# Swaps in a minibinder against ABCG3

The target is ABC transporter G family member 3 (ABCG3) from Arabidopsis thaliana.

Target sequence, possibly a single domain: IAWKDLTVTMKGKRKYSDKVVKSSNGYAFPGTMTVIMGPAKSGKSTLLRALAGRLPPSAKMYGEVFVNGSKSHMPYGSYGFVERETQLIGSLTVREFLYYSALLQLPGFLFQKRSVVEDAIQAMSLSDYANKLIGGHCYMKGLRSGERRRVSIARELVMRPHILFIDEPLYHLDSVSALLMMVTLKKLASMGCTLVFTIYQSSTEVFGLFDRICLLSNGNTLFFGETLACLQHFSNAGFPCPI

Starting binder: SPEDLQRLAEKIIELTREVFWALLLAKQGDPETALRKIEDLERKLQELEDEIGKYSPEEAKRLQDEVEKLREWLEYIRKLIEFLLRE

All structures and effects described here are computational predictions, not measurements.

## W to R at position 21, E to M at position 66

These swaps are predicted to be harmless but no help, so the starting design stays. Binder position 21 only grazes target Y100 with either side chain. On binder helix 3, E66 hydrogen-bonds to target H137 and lies against both H137 and M140. Methionine keeps only the packing with H137, which suggests that the hydrogen bond is dispensable here.

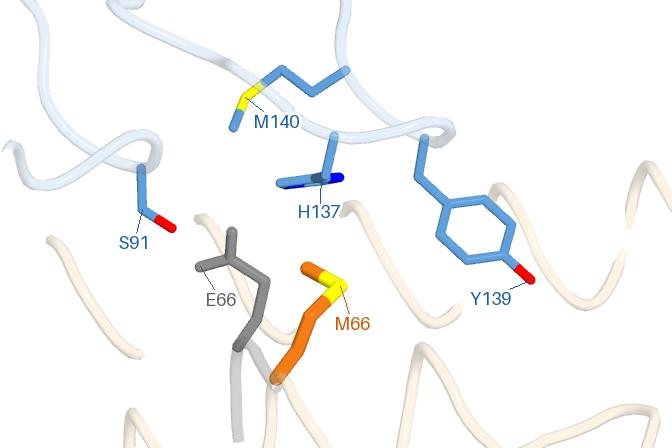
E to M at position 66, with the old side chain in gray, the new one in orange and target S91, H137, Y139 and M140 in blue. The close-ups each come from a single predicted structure, whose polar contacts are dashed; the text follows the consensus of the predictions, so the two can differ.

## W to R at position 21, K to L at position 69

The predicted effect is neutral, and neither swap is kept. Binder R21 again skims target Y100, and position 69 has no lasting contact as lysine or leucine. Elsewhere, the binder gains contacts with target C138 and gives up some with Y139 and M140, changes that may offset each other.

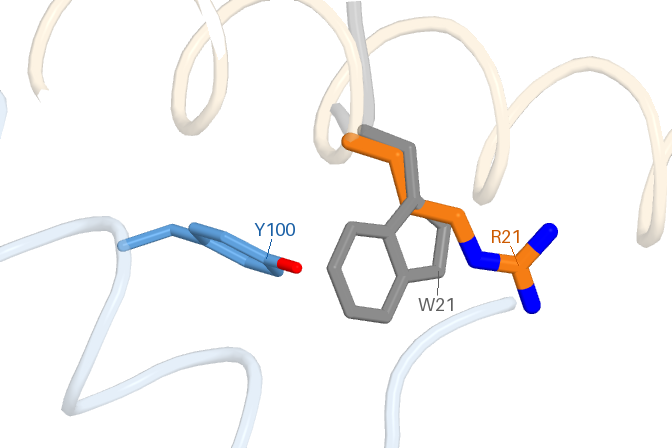
W to R at position 21, with target Y100.

## R to Y at position 62, D to E at position 65

This pair is predicted to be helpful, and the candidate becomes the best design so far. On binder helix 3, R62 rests against target H137, whereas Y62 reaches both H137 and C138. A flat aromatic ring may fit this target loop better than a flexible, charged chain. Binder position 65 makes no stable contact either way, so tyrosine is the likelier cause, though it is not tested alone.

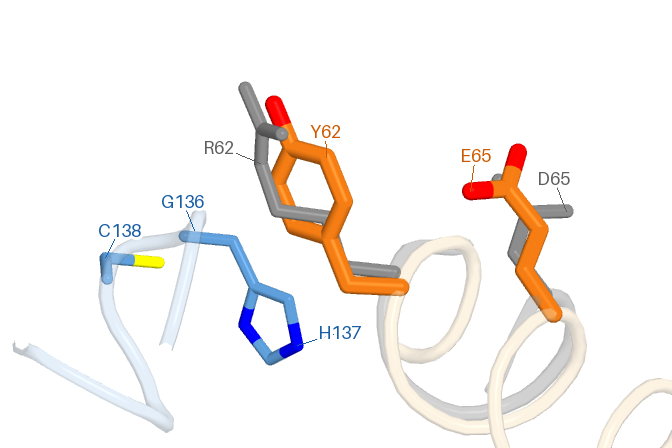
R to Y at position 62 and D to E at position 65, with target G136, H137 and C138.

## W to L at position 21, Y to R at position 62, E to D at position 65

The predicted effect is slightly negative, and the candidate is dropped. Binder L21, like tryptophan, hardly meets target Y100. The restored R62 loses tyrosine's hold on target H137 and C138, while binder A9 and I12 come away from target M140. Looser packing along this loop may explain the small decline.

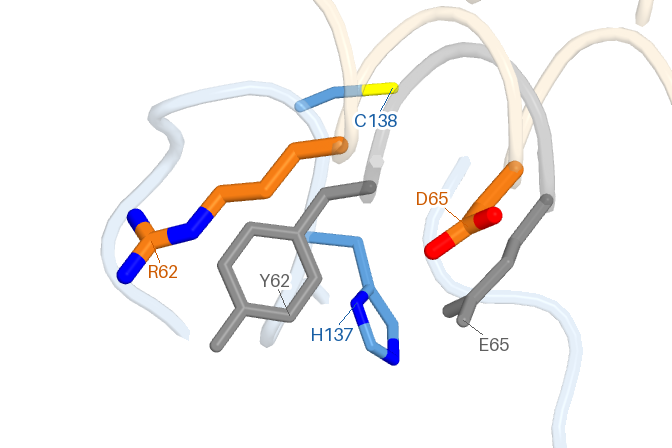
Y to R at position 62 and E to D at position 65, with target H137 and C138.

## W to E at position 21, Y to R at position 62, E to D at position 65

Together these swaps are predicted to be harmless, leaving the best design so far in place. Binder R62 touches target C138 but not H137, E21 stays marginal to target Y100, and binder L24 gains target L103. Undoing the swaps at 62 and 65 therefore does not always carry a cost.

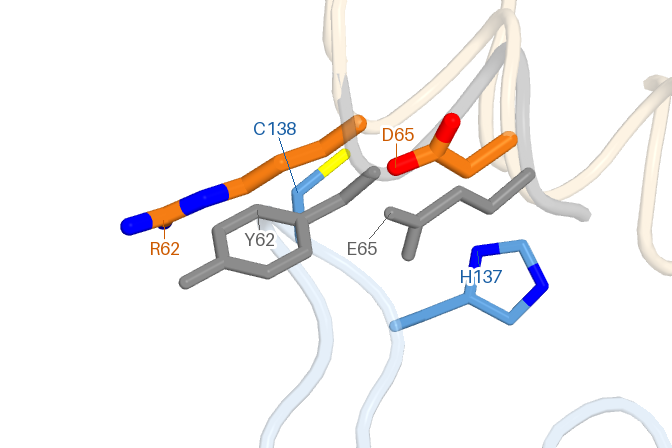
Y to R at position 62 and E to D at position 65, beside target H137 and C138.

## K to L at position 69

On its own, this swap has a neutral predicted effect and is not kept. Leucine settles against target Q87, which lysine only brushes. Binder helix 1 gains contacts with target Y99, Y100 and L103 but loses some with I89, L92 and L133, apparently an even trade.

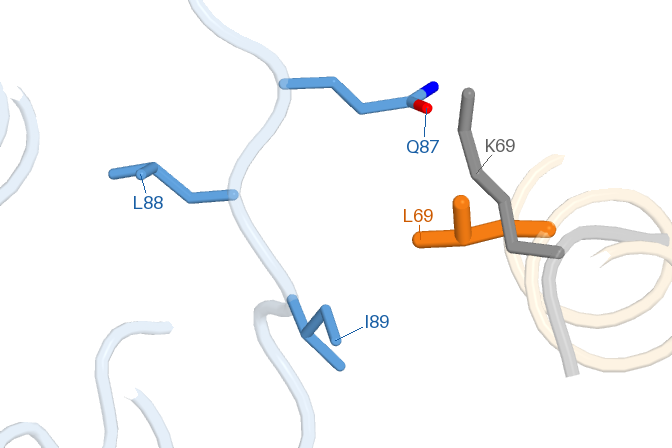
K to L at position 69, with target Q87, L88 and I89.

## W to R at position 21

The predicted effect is positive, and R21 joins Y62 and E65 in the best design so far. Arginine has as little contact with target Y100 as tryptophan does, but nearby binder L24 now reaches target L103. A charged side chain may suit this rim position better than a large aromatic one. The contacts do not settle the reason, since the same L24 contact also appears in candidates that bring no gain.

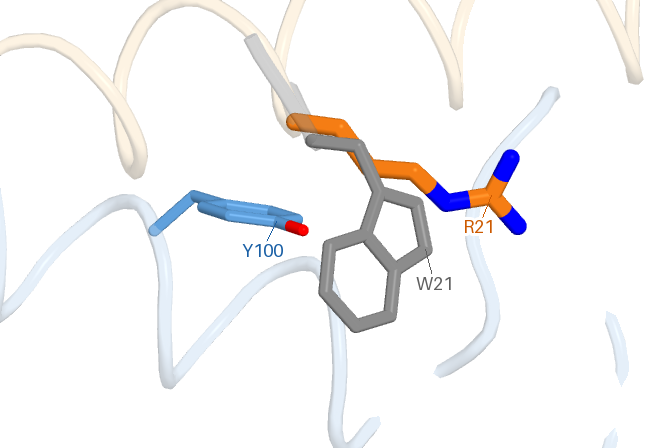
W to R at position 21, beside target Y100.

## Y to R at position 62, E to D at position 65, K to R at position 69

This combination is predicted to be harmful and is set aside. Binder R62 trades tyrosine's packing for a hydrogen bond to the backbone of target G136 and contact with Y139. Meanwhile binder Q6 and A9 lose target Y139, including the hydrogen bond from Q6. Binder positions 65 and 69 remain unengaged, so the cost may lie in this rearrangement around the loop.

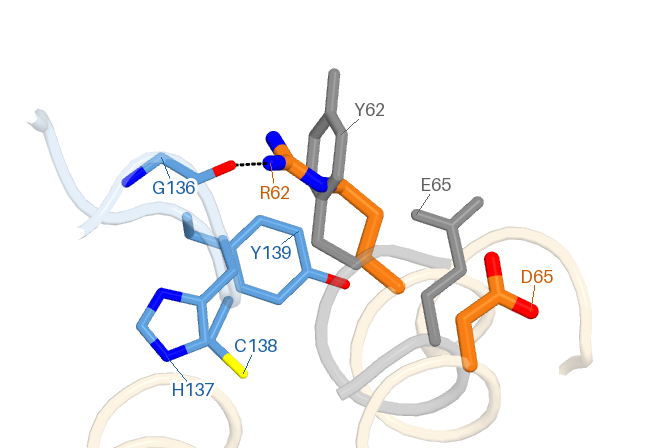
Y to R at position 62 and E to D at position 65, with target G136, H137, C138 and Y139.

## Y to R at position 62, E to D at position 65, F to R at position 83

The predicted effect is negative, so nothing carries forward. Binder position 83 has no stable contact before or after, and R62 keeps target C138 without H137. Binder Q6, I12 and T16 also lose their packing with target Y139, M140 and L92, respectively. No single swap can be blamed.

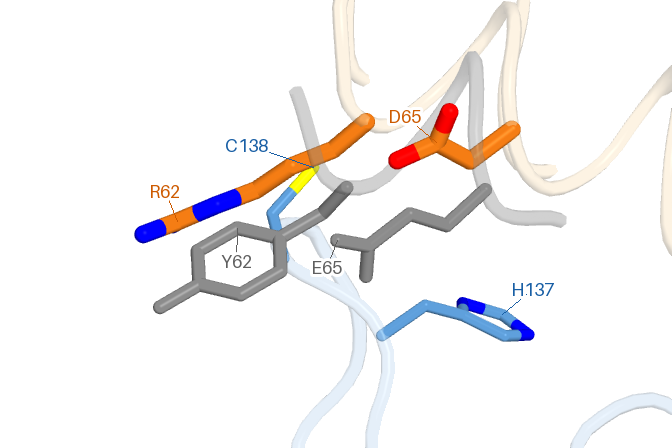
Y to R at position 62 and E to D at position 65, near target H137 and C138.

## L to M at position 24, Y to R at position 62, E to D at position 65

These swaps are predicted to be very harmful and are discarded. Binder L24 sits against L103 and L110 in the target's helical region, whereas methionine lies against Y99 and Y100. Binder R62 scarcely reaches target C138, and Q6 loses target Y139. The decline exceeds those of earlier reversals at 62 and 65, hinting that branched leucine fits position 24 better.

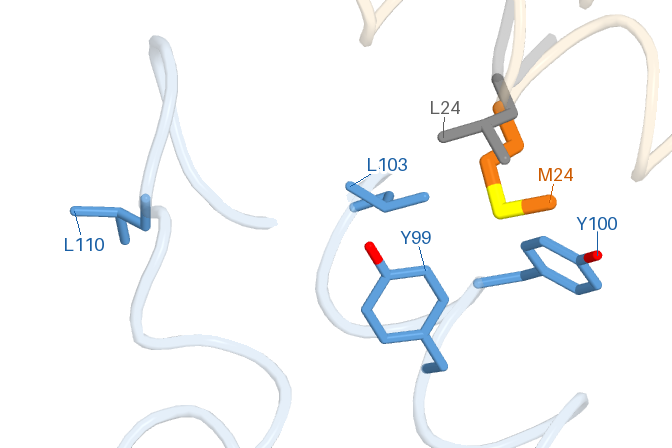
L to M at position 24, with target Y99, Y100, L103 and L110.

## I to F at position 13, Y to R at position 62, E to D at position 65

A strongly negative predicted effect rules this candidate out. Binder F13 meets target S91 and M140 just as isoleucine does, and binder R17 gains a hydrogen bond to the S91 backbone. However, the binder loses the Q6 hydrogen bond and packing from I12 and T16, and position 62 loses target H137. The bulkier ring may crowd helix 1, although the accompanying swaps cloud its role.

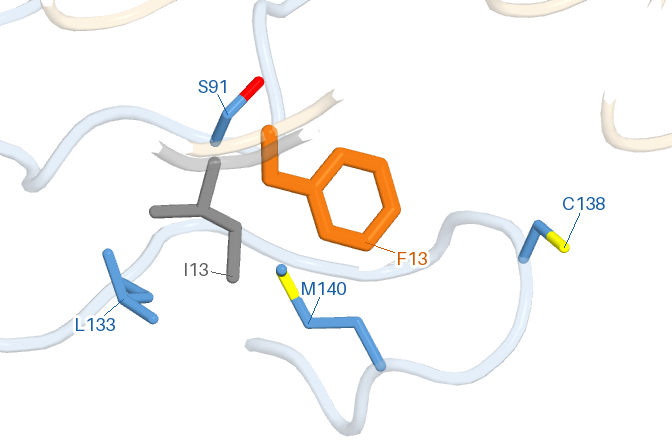
I to F at position 13, with target S91, L133, C138 and M140.

## E to R at position 14, E to R at position 59, F to E at position 83

The predicted effect is positive, and all three swaps enter the best design so far. Binder positions 14 and 83 make no lasting target contact, and position 59 only grazes target Y139 in either form. The contacts do not explain the gain; altered surface charge is one possibility.

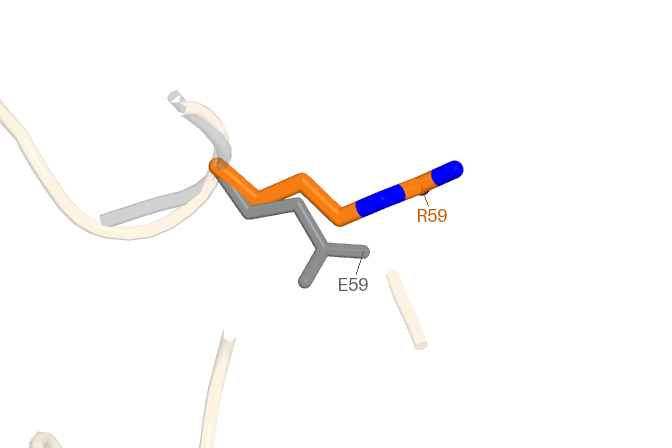
E to R at position 59, with no target residue close enough to be drawn.

## F to N at position 20, Y to W at position 76

This pair is predicted to be severely harmful and is not kept. Beforehand, binder F20 nestles among target I89, L92 and Y100, while binder Y76 just brushes target L104. Afterwards the binder cannot be placed reliably, so its new contacts are unknown. Replacing a hydrophobic anchor with small, polar asparagine is the likely cause, but tryptophan may contribute.

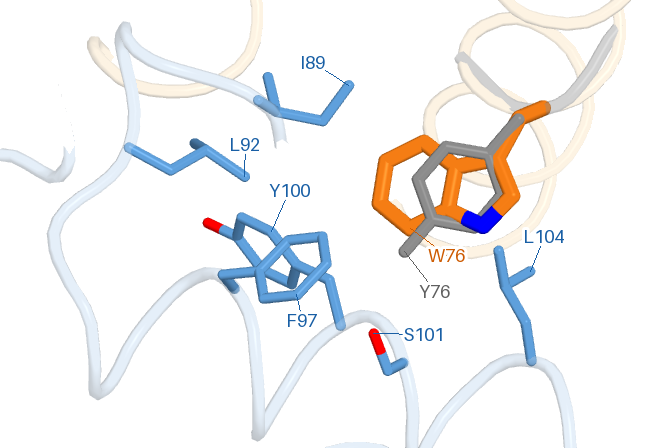
Y to W at position 76, with the old binder laid onto the new pose and target I89, L92, F97, Y100, S101 and L104 shown.

## L to F at position 23

The swap is predicted to be harmless, but without a gain, leucine stays. Both side chains lie against target L103 and L104, so the ring finds no new partner. Binder A9 loses target M140 and binder Q28 loses target L110, at no evident cost.

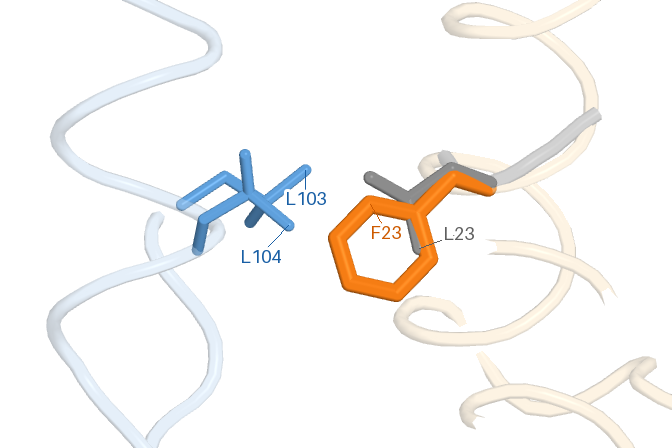
L to F at position 23, with target L103 and L104.

## The final design and what ABCG3 wants

Best design overall: SPEDLQRLAEKIIRLTREVFRALLLAKQGDPETALRKIEDLERKLQELEDEIGKYSPERAKYLQEEVEKLREWLEYIRKLIEELLRE

It differs from the start by R14, R21, R59, Y62, E65 and E83. It is predicted to be far better than the starting binder, with moderate confidence in the modelled interface.

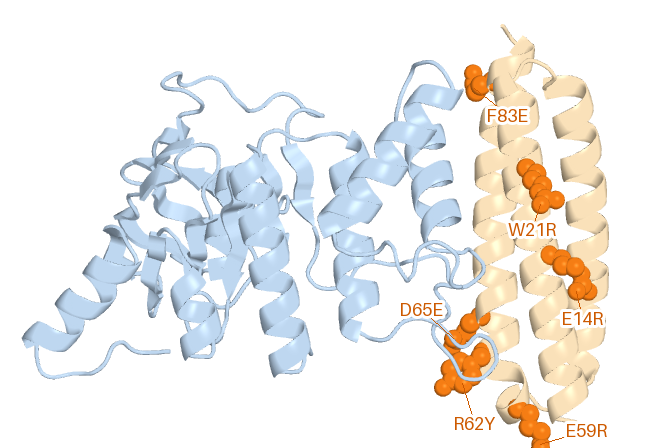
The final complex, with the target in pale blue, the binder in pale orange and side chains that differ from the start as orange spheres.

The predictions favor a largely hydrophobic face on binder helix 1. A9, I12 and I13 cover target M140, aromatic F20 sits among target I89, L92 and Y100, and leucines at 23 and 24 cover target L103, L104 and L110. Position 23 also accepts phenylalanine. Binder Q6 hydrogen-bonds to the target Y139 backbone and binder R17 forms a salt bridge with target E96, though neither is varied.

On helix 3, they favor tyrosine at 62, together with E65, with the ring against the target loop from H137 to Y139. Binder L63 and E66 also meet that loop, and W73 rests on target I89 and L104. Outside the main contacts, they favor arginine at 21 and the combination of R14, R59 and E83.

The swaps to avoid are a small polar residue at 20, a bulky ring at 13, methionine at 24 and, in most settings, a return to R62 and D65. Each of these warnings rests on candidates with several swaps.